Engineer: The target is the GTP cyclohydrolase 1 type 2 homolog from Escherichia coli O157:H7. The site consists mostly of loops and neighbouring helices, and the binder is a 64-residue miniprotein.

The target sequence is: MKNTELEQLINEKLNSAAISDYAPNGLQVEGKETVQKIVTGVTASQALLDEAVRLGADAVIVHHGYFWKGESPVIRGMKRNRLKTLLANDINLYGWHLPLDAHPELGNNAQLAALLGITVMGEIEPLVPWGELTMPVPGLELASWIEARLGRKPLWCGDTGPEVVQRVAWCTGGGQSFIDSAARFGVDAFITGEVSEQTIHSAREQGLHFYAAGHHATERGGIRALSEWLNENTDLDVTFIDIPNPA

The starting binder is: RFDFDFDDFDKDEEGIDDLEEAVEESGDYELMDRFYLYYNKYKGSGDYEEFFDDLRDFFDDYFQ

Analyst: Structures and outcomes alike are computed here, not measured in an assay. The binder's second helix makes most of the contacts, while its first reaches target Lys69 and its third reaches target Arg184.

Engineer: Do lysine 11 to tyrosine, glutamate 24 to isoleucine, lysine 41 to histidine and aspartate 61 to alanine together tighten or loosen the modelled complex?

Analyst: Neither; it is about unchanged, and the start remains the running best. Binder Ile24 touches target Lys69 but gives up Gly70, and Ala61 cannot keep the salt bridge to target Arg184. Binder His41 rests on target Pro126 as lysine does, and loop position 11 makes no steady contact either way.

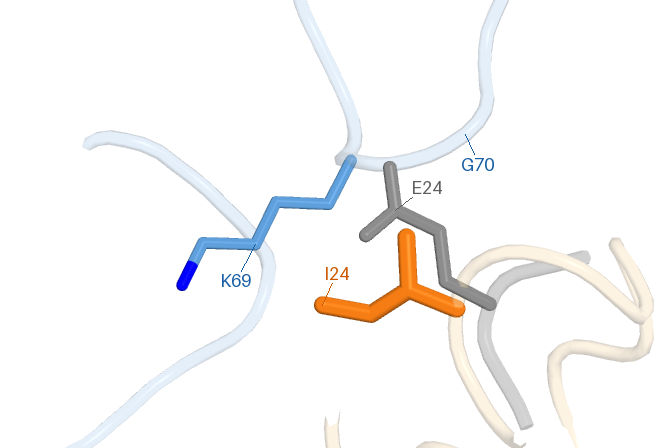
Glutamate 24 to isoleucine beside target Lys69 and Gly70, with the old side chain gray, the new one orange and target residues blue. Throughout, dashed lines are the polar contacts of just the one model drawn; only those that persist from model to model count as bonds in the text.

Engineer: True or false: glutamate 20 to glutamine strengthens predicted binding.

Analyst: False; it is essentially unchanged. Removing this first-helix charge breaks a salt bridge with target Lys69, but binder Glu24 forms one instead, which may compensate.

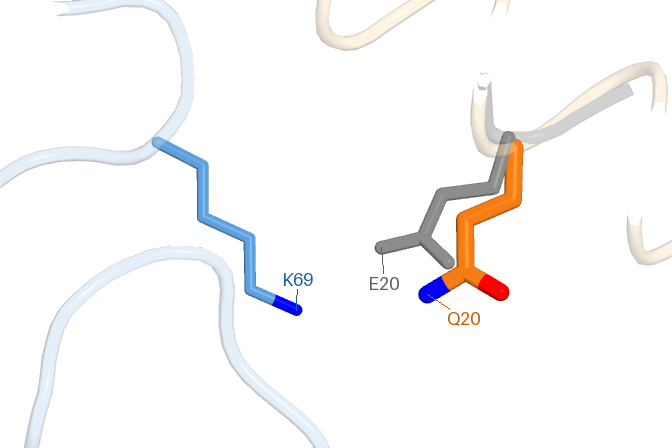
Glutamate 20 to glutamine beside target Lys69.

Engineer: Is the tyrosine 29 to histidine variant predicted to hold on as well as the running best?

Analyst: Yes, just as well, so it is not adopted. In the second helix, the smaller ring still lies against target Tyr22 and Trp68. A hydrogen bond to target Tyr22 replaces one to the Lys69 backbone, apparently an even trade.

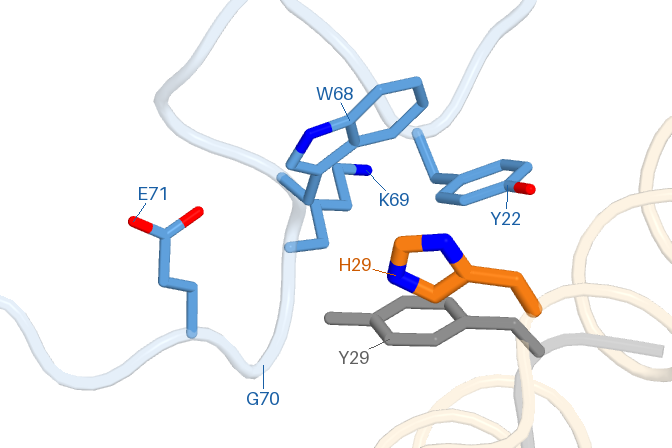
Tyrosine 29 to histidine near target Tyr22, Trp68 and Lys69.

Engineer: Does glutamate 24 to tyrosine tighten or loosen the computed complex?

Analyst: It loosens it. The ring touches target Lys69 and Gly70, but binder positions 24 and 29 lose their hydrogen bonds to that loop's backbone. The variant containing Ile24 loses those too without harm, so tyrosine's bulk may be the problem.

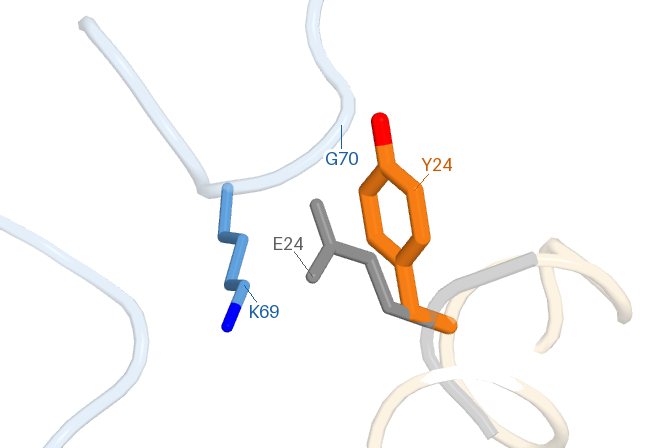
Glutamate 24 to tyrosine beside target Lys69 and Gly70.

Engineer: True or false: asparagine 40 to tyrosine improves predicted binding.

Analyst: False; it gets far weaker. Binder Asn40, in the second helix, nestles against target Ile19 and Ser20 and hydrogen-bonds to the Ser20 backbone. A large ring probably cannot fit there, though the variant cannot be placed reliably enough to tell.

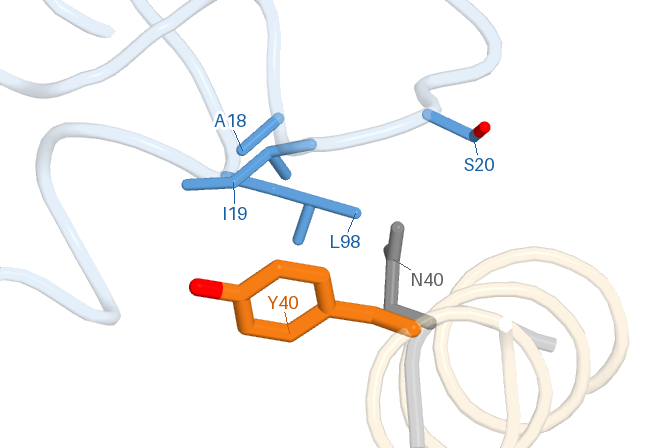
Asparagine 40 to tyrosine near target Ala18, Ile19, Ser20 and Leu98.

Engineer: Is the leucine 37 to isoleucine variant expected to hold on as well?

Analyst: Yes, and even better; it becomes the running best. This second-helix side chain keeps target Leu127 and shifts from Phe178 to Pro126. Isoleucine branches closer to the backbone, which may suit the shape of this hydrophobic patch.

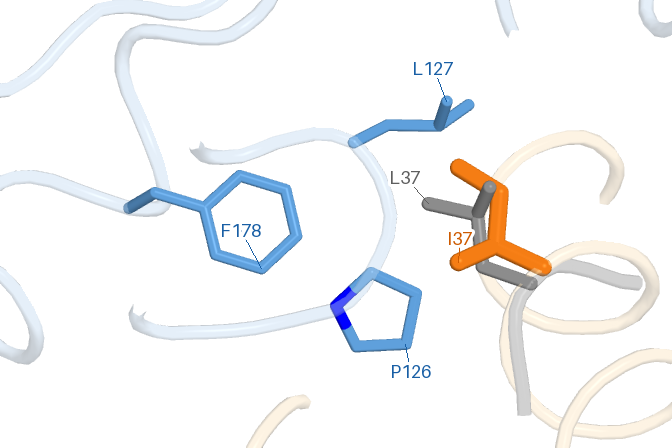
Leucine 37 to isoleucine beside target Pro126, Leu127 and Phe178.

Engineer: Does asparagine 40 to phenylalanine tighten or loosen the modelled complex?

Analyst: It loosens it greatly, leaving no trustworthy arrangement to inspect. Phenylalanine's side chain cannot replace the amide's hydrogen bond to target Ser20. Both rings fare badly, suggesting a need for something small and polar.

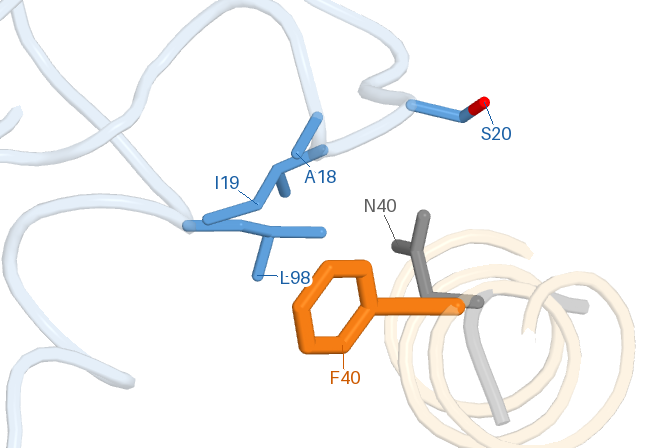
Asparagine 40 to phenylalanine near target Ala18, Ile19, Ser20 and Leu98.

Engineer: True or false: aspartate 33 to glutamate strengthens predicted binding.

Analyst: True, it improves, and the mutation joins Ile37 in the running best. One carbon longer, this second-helix acid keeps its hydrogen bond to target Tyr22, adds one to His97 and touches Leu98. The extra reach seems to outweigh approaching the like charge of target Asp101.

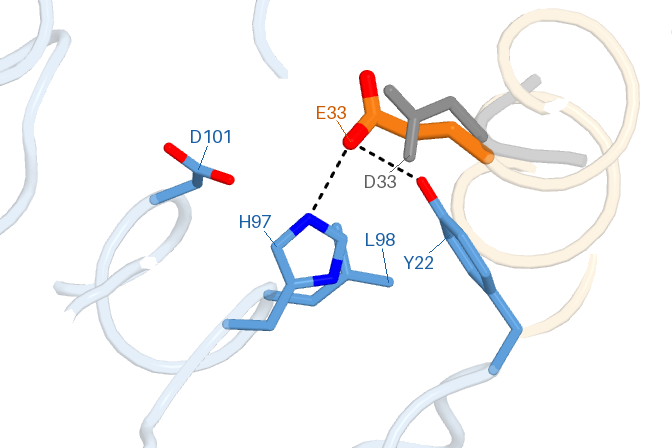
Aspartate 33 to glutamate among target Tyr22, His97, Leu98 and Asp101.

Engineer: With lysine 11 to phenylalanine, tyrosine 29 to histidine, glutamate 30 to methionine and lysine 41 to histidine, is the predicted hold as good?

Analyst: Yes, about the same, so none is kept. Binder Met30 trades a hydrogen bond to target Ser177 for contact with Gly174. Both histidines preserve their predecessors' packing, binder Phe11 finds no steady partner, and Glu33 loses its bond to target Tyr22.

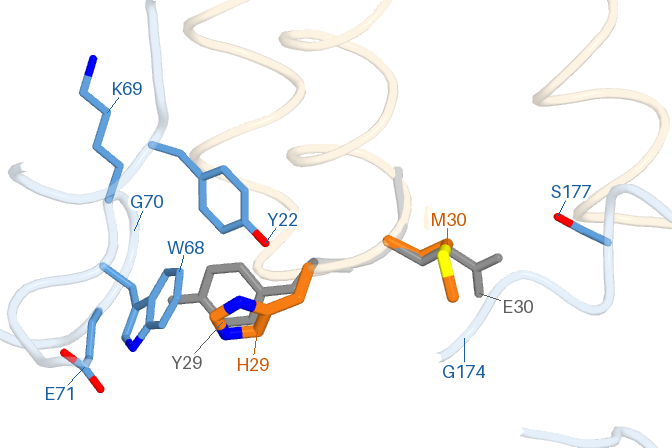
Tyrosine 29 to histidine and glutamate 30 to methionine near target Tyr22, Trp68, Gly174 and Ser177.

Engineer: On this running best, does tyrosine 29 to histidine alone tighten or loosen the computed complex?

Analyst: Neither. Histidine again sits against target Tyr22 and Trp68 and switches hydrogen-bond partners from Lys69 to Tyr22. Either ring appears adequate.

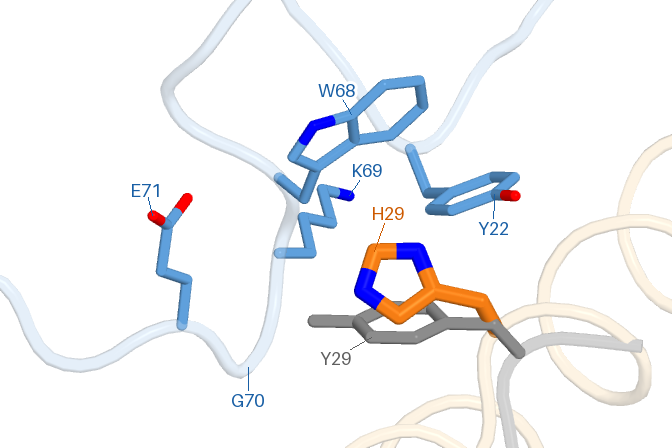
Tyrosine 29 to histidine beside target Tyr22, Trp68 and Lys69.

Engineer: True or false: glutamate 24 to isoleucine alone strengthens predicted binding.

Analyst: False; it hardly changes. Isoleucine stays against target Lys69, whose long hydrocarbon stem can accept a nonpolar neighbour. The lost hydrogen bond to target Gly70 seems dispensable.

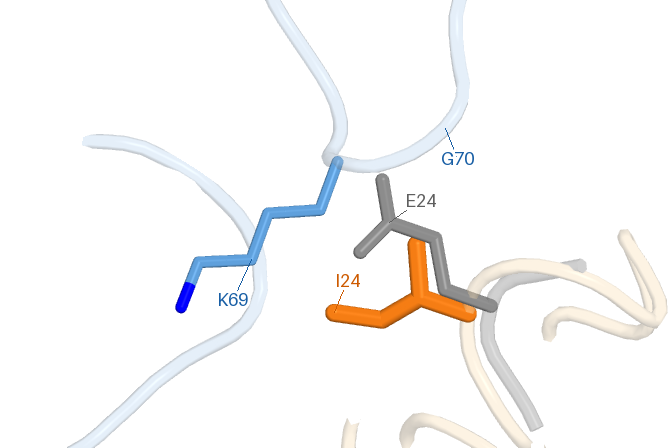
Glutamate 24 to isoleucine beside target Lys69 and Gly70.

Engineer: Is the variant with only lysine 41 to histidine expected to hold on as well?

Analyst: Yes, equally well. Either side chain leans from the second helix onto target Pro126, so lysine's charge appears unnecessary.

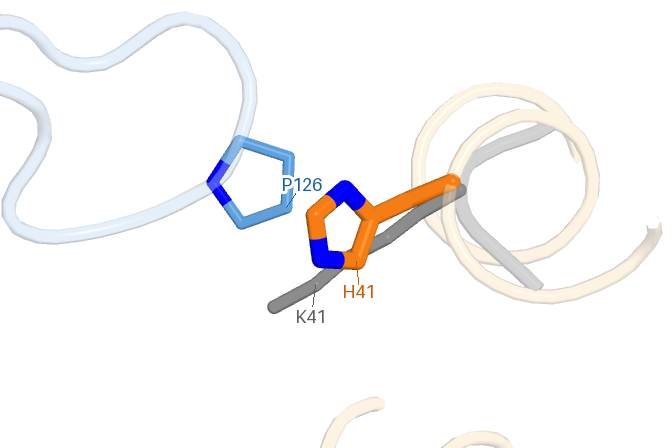
Lysine 41 to histidine beside target Pro126.

Engineer: Does aspartate 61 to alanine alone tighten or loosen the modelled complex?

Analyst: It loosens it. The third helix loses its salt bridge to target Arg184, and binder Glu33 slips from target His97 and Leu98. The bridge probably outweighs repulsion from target Asp180. However, the earlier combination containing Ala61 is neutral, so the cost may depend on the surrounding sequence.

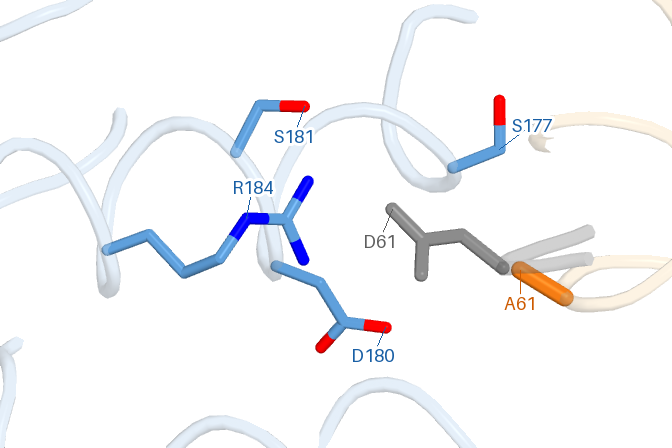
Aspartate 61 to alanine near target Asp180 and Arg184.

Engineer: True or false: aspartate 12 to serine, tyrosine 29 to histidine, glutamate 30 to methionine and lysine 41 to histidine together strengthen predicted binding.

Analyst: True, slightly, and all four enter the running best. Binder Met30 lies against target Gln176 and Ser177 in place of glutamate's hydrogen bond, and His41 keeps target Pro126. Binder Ile37 gains target Phe178, while Glu33 loses target His97 and Leu98. Binder His29 no longer makes steady contact, and loop position 12 has none before or after. No single mutation can take the credit.

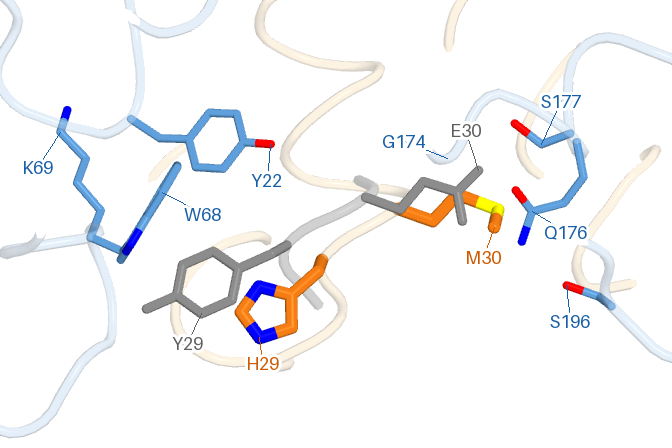
Tyrosine 29 to histidine and glutamate 30 to methionine near target Tyr22, Trp68, Gln176 and Ser177.

Engineer: Is the glutamate 20 to tyrosine variant predicted to hold on as well?

Analyst: No, less well. The salt bridge to target Lys69 becomes a hydrogen bond, and binder Glu24 loses touch with target Lys69 and Gly70. Unlike in the glutamine variant, no replacement bridge forms, which may explain the difference.

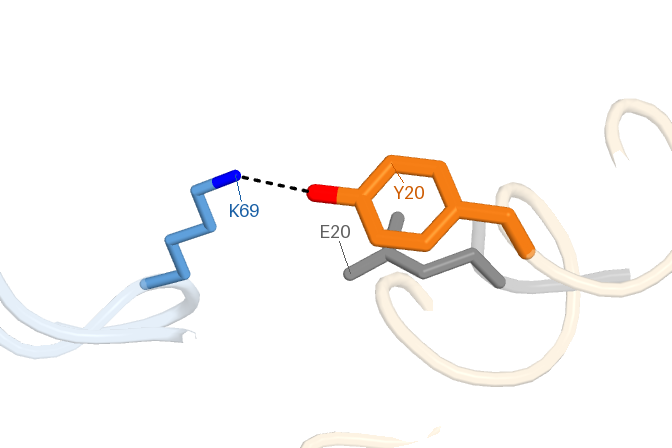
Glutamate 20 to tyrosine beside target Lys69.

Engineer: Which design is best overall?

Analyst: The one carrying Ser12, His29, Met30, Glu33, Ile37 and His41. It is predicted to bind far better than the start, with moderate confidence in its interface.

Its sequence is: RFDFDFDDFDKSEEGIDDLEEAVEESGDHMLMERFYIYYNHYKGSGDYEEFFDDLRDFFDDYFQ

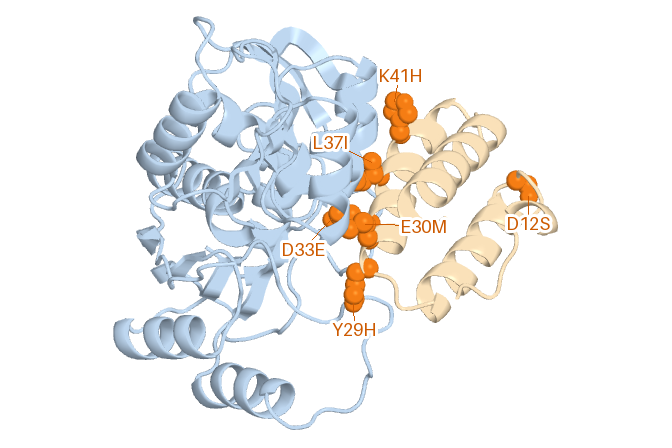
The whole final complex, with the target pale blue, the binder pale orange and side chains that differ from the start as orange spheres.

Engineer: What does this target want from a binder?

Analyst: The predictions favor an interface carried by the second helix: a compact amide at 40 for the target's Ser20 backbone, isoleucine at 37 for its Pro126, Leu127 and Phe178 patch, and the longer acid at 33 beside its Tyr22. Binder Arg34, Tyr36, Tyr38 and Lys43 add hydrogen bonds, though no variant tests them.

On the flanks, they favor an acid at 20 or 24 paired with target Lys69, and one at 61 paired with target Arg184. Binder positions 29 and 41 tolerate histidine, and 24 tolerates isoleucine. They disfavor tyrosine at 20 or 24, alanine alone at 61 and, most strongly, a large aromatic ring at 40.